Substitutions in a nanobody designed against a Paenibacillus lipoprotein

The target was the small peptidoglycan-associated lipoprotein from Paenibacillus.

Target sequence: MRKLLLLALLVTLITGCSSNDREKAIDYLVKNQTNDVTVIVFGDKPSERSYIIDLQKNLQYINENLRTDNPIANVSYIDVSEKQQYNLEEIFKIQTYPHIIVFEKNQIVLEAQTPDEIVRFYEKEK

Starting nanobody, numbered sequentially along the chain: QVQLQESGGGLVQAGGSLRLSCAASGNISSINNMGWYRQAPGKEREFVAAIFGESRKFYADSVKGRFTISRDNAKNTVYLQMNSLKPEDTAVYYCASMSGAYWGQGTQVTVSS

All structures and effects on binding were computational predictions, and none was measured.

The first mutant carried M98I in CDR3, where the methionine had packed against target Q56. When this substitution was introduced, predicted binding held steady. The isoleucine only grazed target Q56 and V75, suggesting that close packing here was not essential. The starting design remained the incumbent, the best design so far.

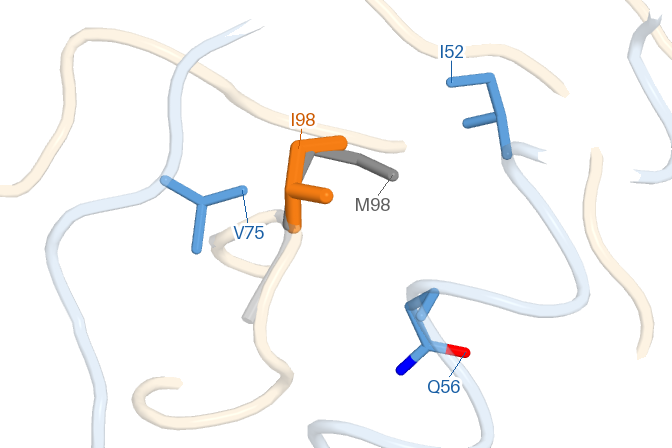
M98I is shown with target I52, Q56 and V75, with the old side chain gray, the new one orange and target residues blue. Here and below, any dashes link polar atoms that lie close in one sampled model; the discussion ignores those that don't recur across predictions.

The next mutant combined N32T in CDR1 with S99Y in CDR3. Binder N32 had brushed target N74 and S76, while S99 had packed against target L59 and A73 and formed backbone-mediated hydrogen bonds with Q60, N63 and I72. The pair appeared to hurt predicted binding severely. No reliable complex emerged. Tyrosine may have been too large for the serine's niche, although its effect was not isolated.

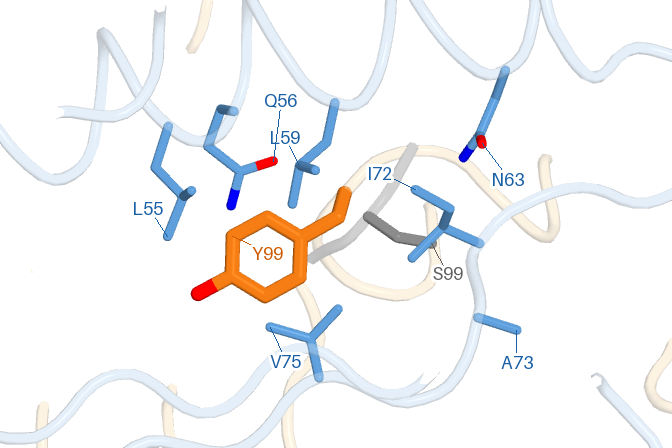
S99Y is shown with target Q56, L59, N63, I72 and A73.

F58A removed a CDR2 ring that had rested against target E48, I52 and Y77. Relative to the incumbent, it sharply lowered predicted affinity. The binder could not be placed with confidence, plausibly because alanine left the nonpolar surfaces of target I52 and Y77 uncovered.

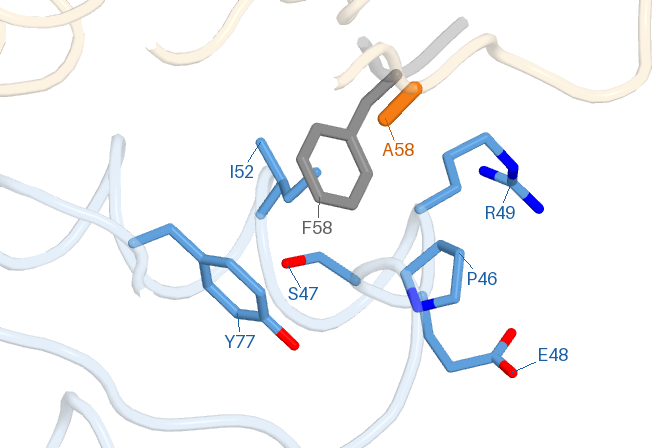
F58A is shown with target E48, R49, I52 and Y77.

The binder was next altered by Y59R and G100D. Its Y59 had lain at the edge of contact with target R49, as had its G100 with target Q56, Q60 and N63. The modelled grip loosened greatly, leaving no dependable pose. Aspartate may have crowded or strained CDR3, but either substitution could have been responsible.

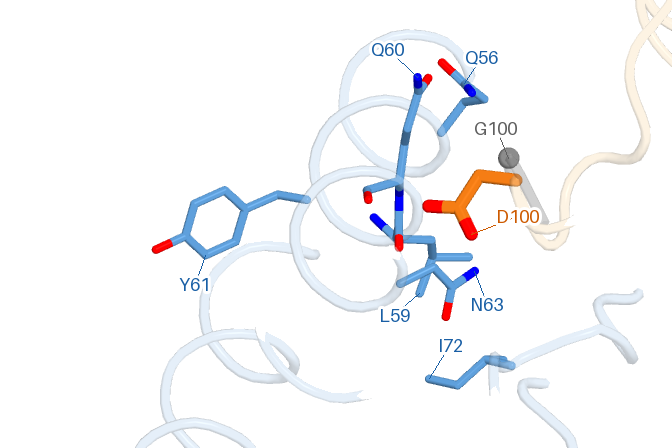
G100D is overlaid on the earlier pose near target Q56, Q60 and N63.

S30T and A101L changed a CDR1 serine that had touched target T34 and a CDR3 alanine that had touched target P71. When both were introduced, predicted binding improved, and this mutant became the incumbent. Binder L101 packed against target N63, P71 and A73, whereas T30 only skimmed target A73 and N74. The backbone of binder S97 gained a hydrogen bond to target Q56, while binder N27, F58 and S99 lost contacts with target T34, E48 and I72, respectively. Broader packing by leucine was the likelier source of the gain, although neither substitution was tested alone.

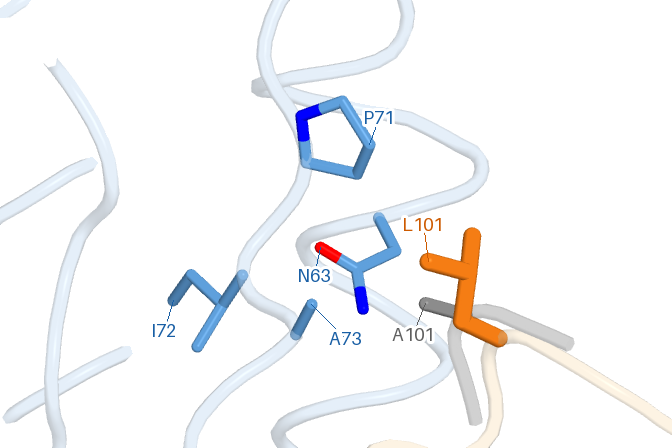
A101L is shown with target N63, P71, I72 and A73.

F52I replaced a CDR2 ring that had lain against target I52, S76 and Y77. It appeared to hurt predicted binding. The isoleucine still reached target I52 and Y77 but not S76, and binder R56 and F58 both lost their packing against Y77. New contacts from binder M98 to target I52 and from binder Y102 to target A73 evidently did not compensate. The flat ring may have helped seat its CDR2 neighbors.

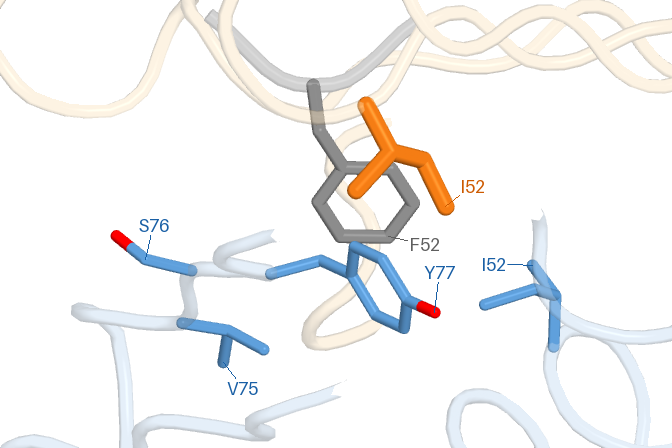
F52I is shown with target I52, V75, S76 and Y77.

M98S was then paired with S99Y. Binder M98 had contacted target Q56, and S99 had packed against target A73 while its backbone hydrogen-bonded to Q60 and N63. Against the incumbent baseline, predicted affinity fell steeply, and the binding geometry was uncertain. Crowding by tyrosine was again plausible, with the loss of methionine packing a possible contributor.

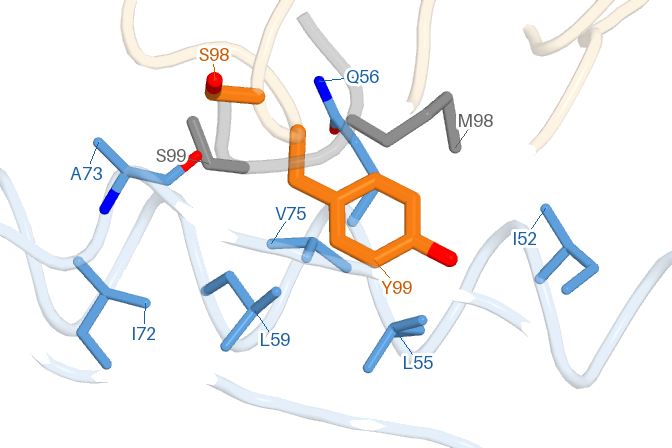
M98S and S99Y are overlaid on the earlier pose near target Q56, L59, I72 and A73.

A96R altered the base of CDR3, where alanine had made only marginal contact with target Q56. The binder's predicted hold became far weaker, and no credible complex was obtained. A long, charged side chain probably did not fit there, or it disturbed the loop.

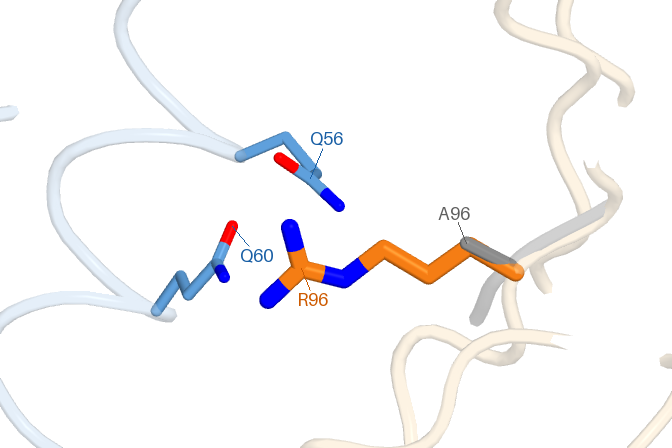
A96R is overlaid on the earlier pose near target Q56 and Q60.

L101G removed the binder side chain that had covered target N63, P71 and A73. When it was introduced, predicted binding declined sharply, with no well-defined pose. This supported a role for leucine packing, although glycine could also have made CDR3 too flexible.

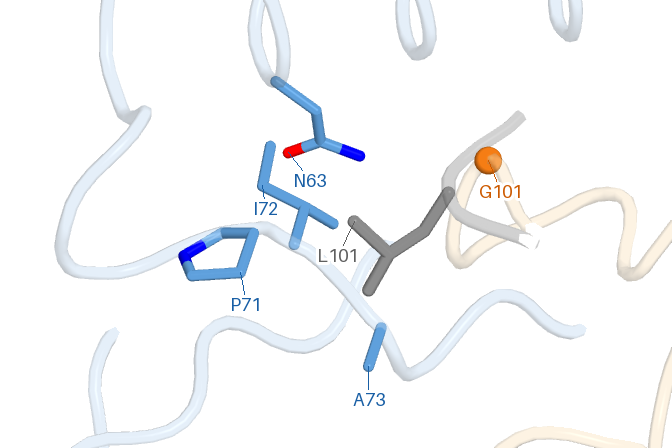
L101G is overlaid on the earlier pose near target N63, P71 and A73.

S99R changed only the CDR3 serine that had packed against target A73 and bonded through its backbone to Q60 and N63. It appeared very damaging to predicted binding. The binder had no settled position, consistent with a site too confined for a large, charged residue.

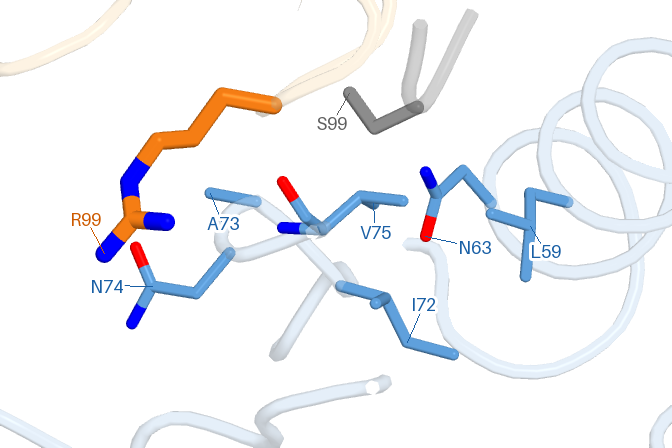
S99R is overlaid on the earlier pose near target L59, N63, I72 and A73.

F52Y and S99T added a hydroxyl to the binder ring facing target I52, S76 and Y77, and a methyl group to the serine beside target Q60, N63 and A73. Compared with the incumbent, the pair greatly reduced expected affinity. No trustworthy interface remained to inspect. At least one of the two sites seemed intolerant of even a small addition.

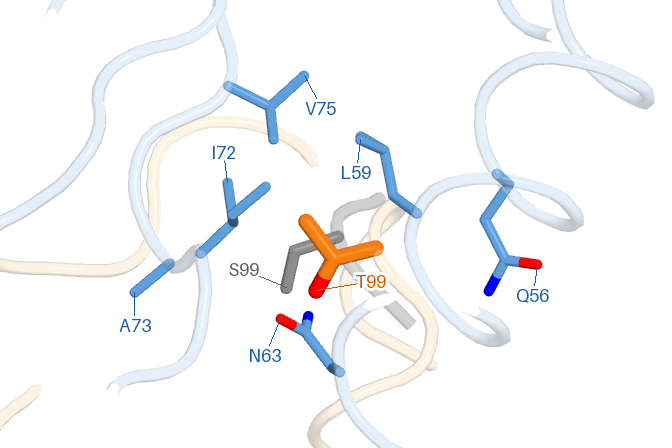
S99T is overlaid on the earlier pose near target L59, N63, I72 and A73.

CDR2 was then altered by S55D and Y59K, at residues that had lightly touched target E82 and R49, respectively. The computed grip was much loosened. Binder K59 formed a backbone hydrogen bond to target R49, but D55 placed a negative charge close to target E82. Repulsion was a reasonable explanation, although both mutants that replaced binder Y59 fared poorly, so losing that ring may also have mattered.

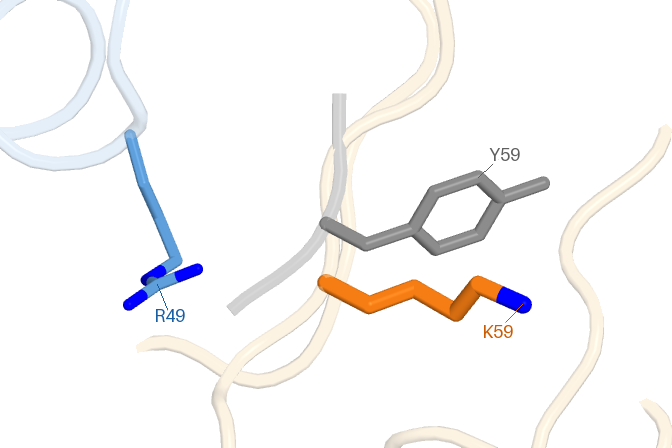
Y59K is shown with target R49.

F58N put a polar amide in place of the binder ring that had packed against target I52 and Y77. With this substitution, predicted binding dropped steeply, and the complex could not be modelled reliably. Together with F58A, the result suggested that this patch needed a large hydrophobic partner.

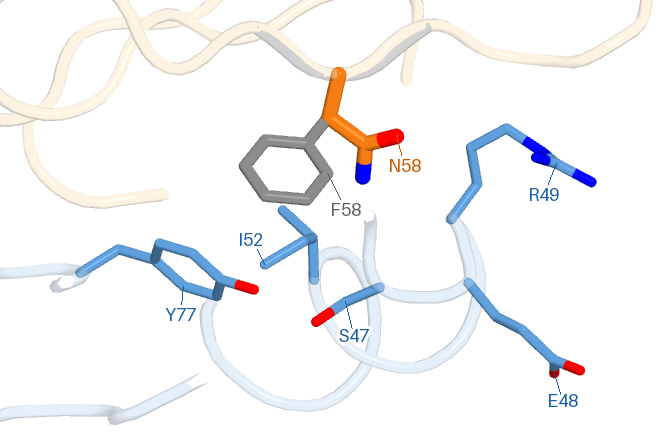
F58N is overlaid on the earlier pose near target R49, I52 and Y77.

R56I replaced a CDR2 arginine that had packed against target P46 and Y77 and formed a salt bridge with D79. It raised predicted affinity far above that of the incumbent and was carried forward. The isoleucine packed against target Y77 and D79. An exposed salt bridge often contributes little because water competes for both charges, so a compact nonpolar group beside Y77 may have been more useful. The contacts alone did not explain the size of the gain.

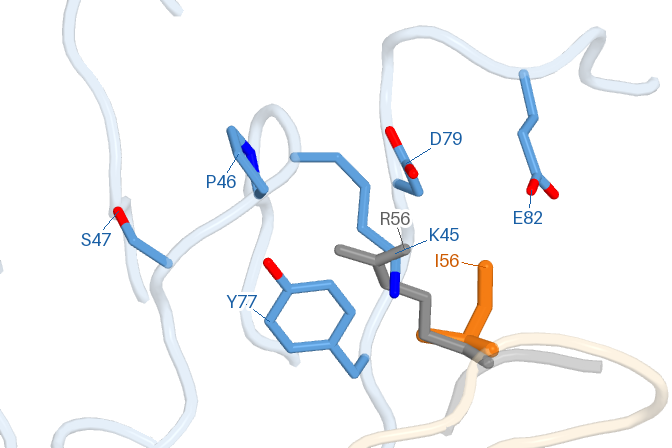
R56I is shown with target P46, Y77, D79 and E82.

The new incumbent was altered by F52L and S99K. Its F52 had contacted target I52, S76 and Y77, and its S99 had engaged target N63 and A73. The predicted hold weakened drastically, and no convincing pose was found. Loss of the ring and crowding by lysine both fitted earlier results, but their effects could not be separated.

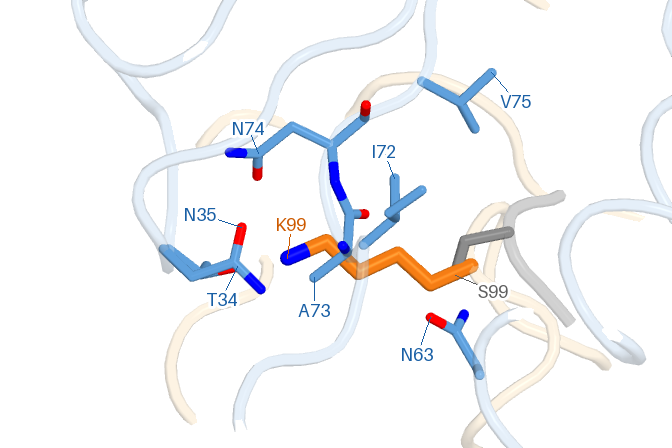
S99K is overlaid on the earlier pose near target N63, I72, A73 and N74.

N33A shortened a CDR1 asparagine that had packed against target V75 and hydrogen-bonded to its backbone. When it was introduced, predicted binding improved, and the substitution was kept. Alanine retained the V75 packing and binder N32 settled against target S76, although the hydrogen bond from binder S97 to target Q56 was lost. The smaller residue may have let CDR1 fit the target strand better without the cost of burying an amide.

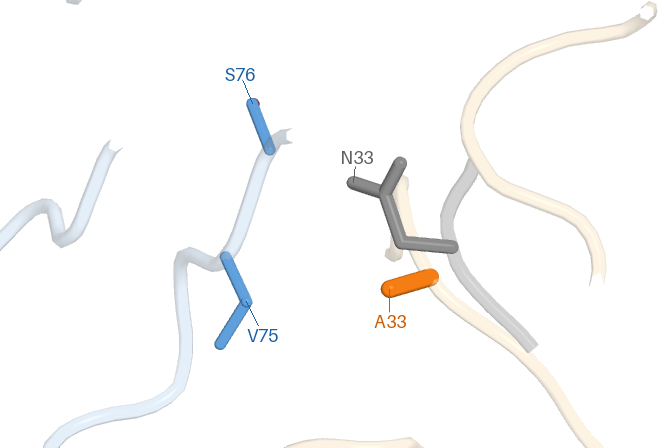
N33A is shown with target V75 and S76.

This last mutant was the best design overall, carrying S30T, N33A, R56I and A101L. Its interface was modelled with confidence, and it was predicted to bind far better than the starting nanobody.

Final sequence: QVQLQESGGGLVQAGGSLRLSCAASGNISTINAMGWYRQAPGKEREFVAAIFGESIKFYADSVKGRFTISRDNAKNTVYLQMNSLKPEDTAVYYCASMSGLYWGQGTQVTVSS

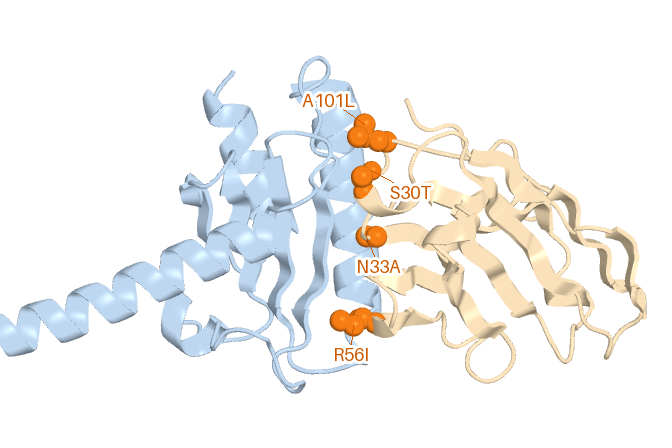
The final complex is shown with the target pale blue, the binder pale orange and side chains that differ from the start as orange spheres.

Overall, the predictions favored hydrophobic cover around target I52 and Y77, supplied by phenylalanines at binder positions 52 and 58 and isoleucine at 56. They also favored a small alanine at 33 against target V75, leucine at 101 over target N63, P71 and A73, and serine at 99, whose backbone bonded to target Q60 and N63. Binder M98, beside target Q56, tolerated isoleucine. Framework residues Y37, F47 and D61 completed the interface at target Q56, I53 and R49, respectively, the last through a salt bridge, but were never varied.

The predictions disfavored replacing either CDR2 phenylalanine, enlarging binder S99, and placing arginine at 96 or glycine at 101. Aspartate at binder 55 or 100 and basic residues at 59 were also suspect, though only from double mutants. At binder positions 33 and 56, nonpolar packing was preferred even at the expense of a hydrogen bond or a salt bridge.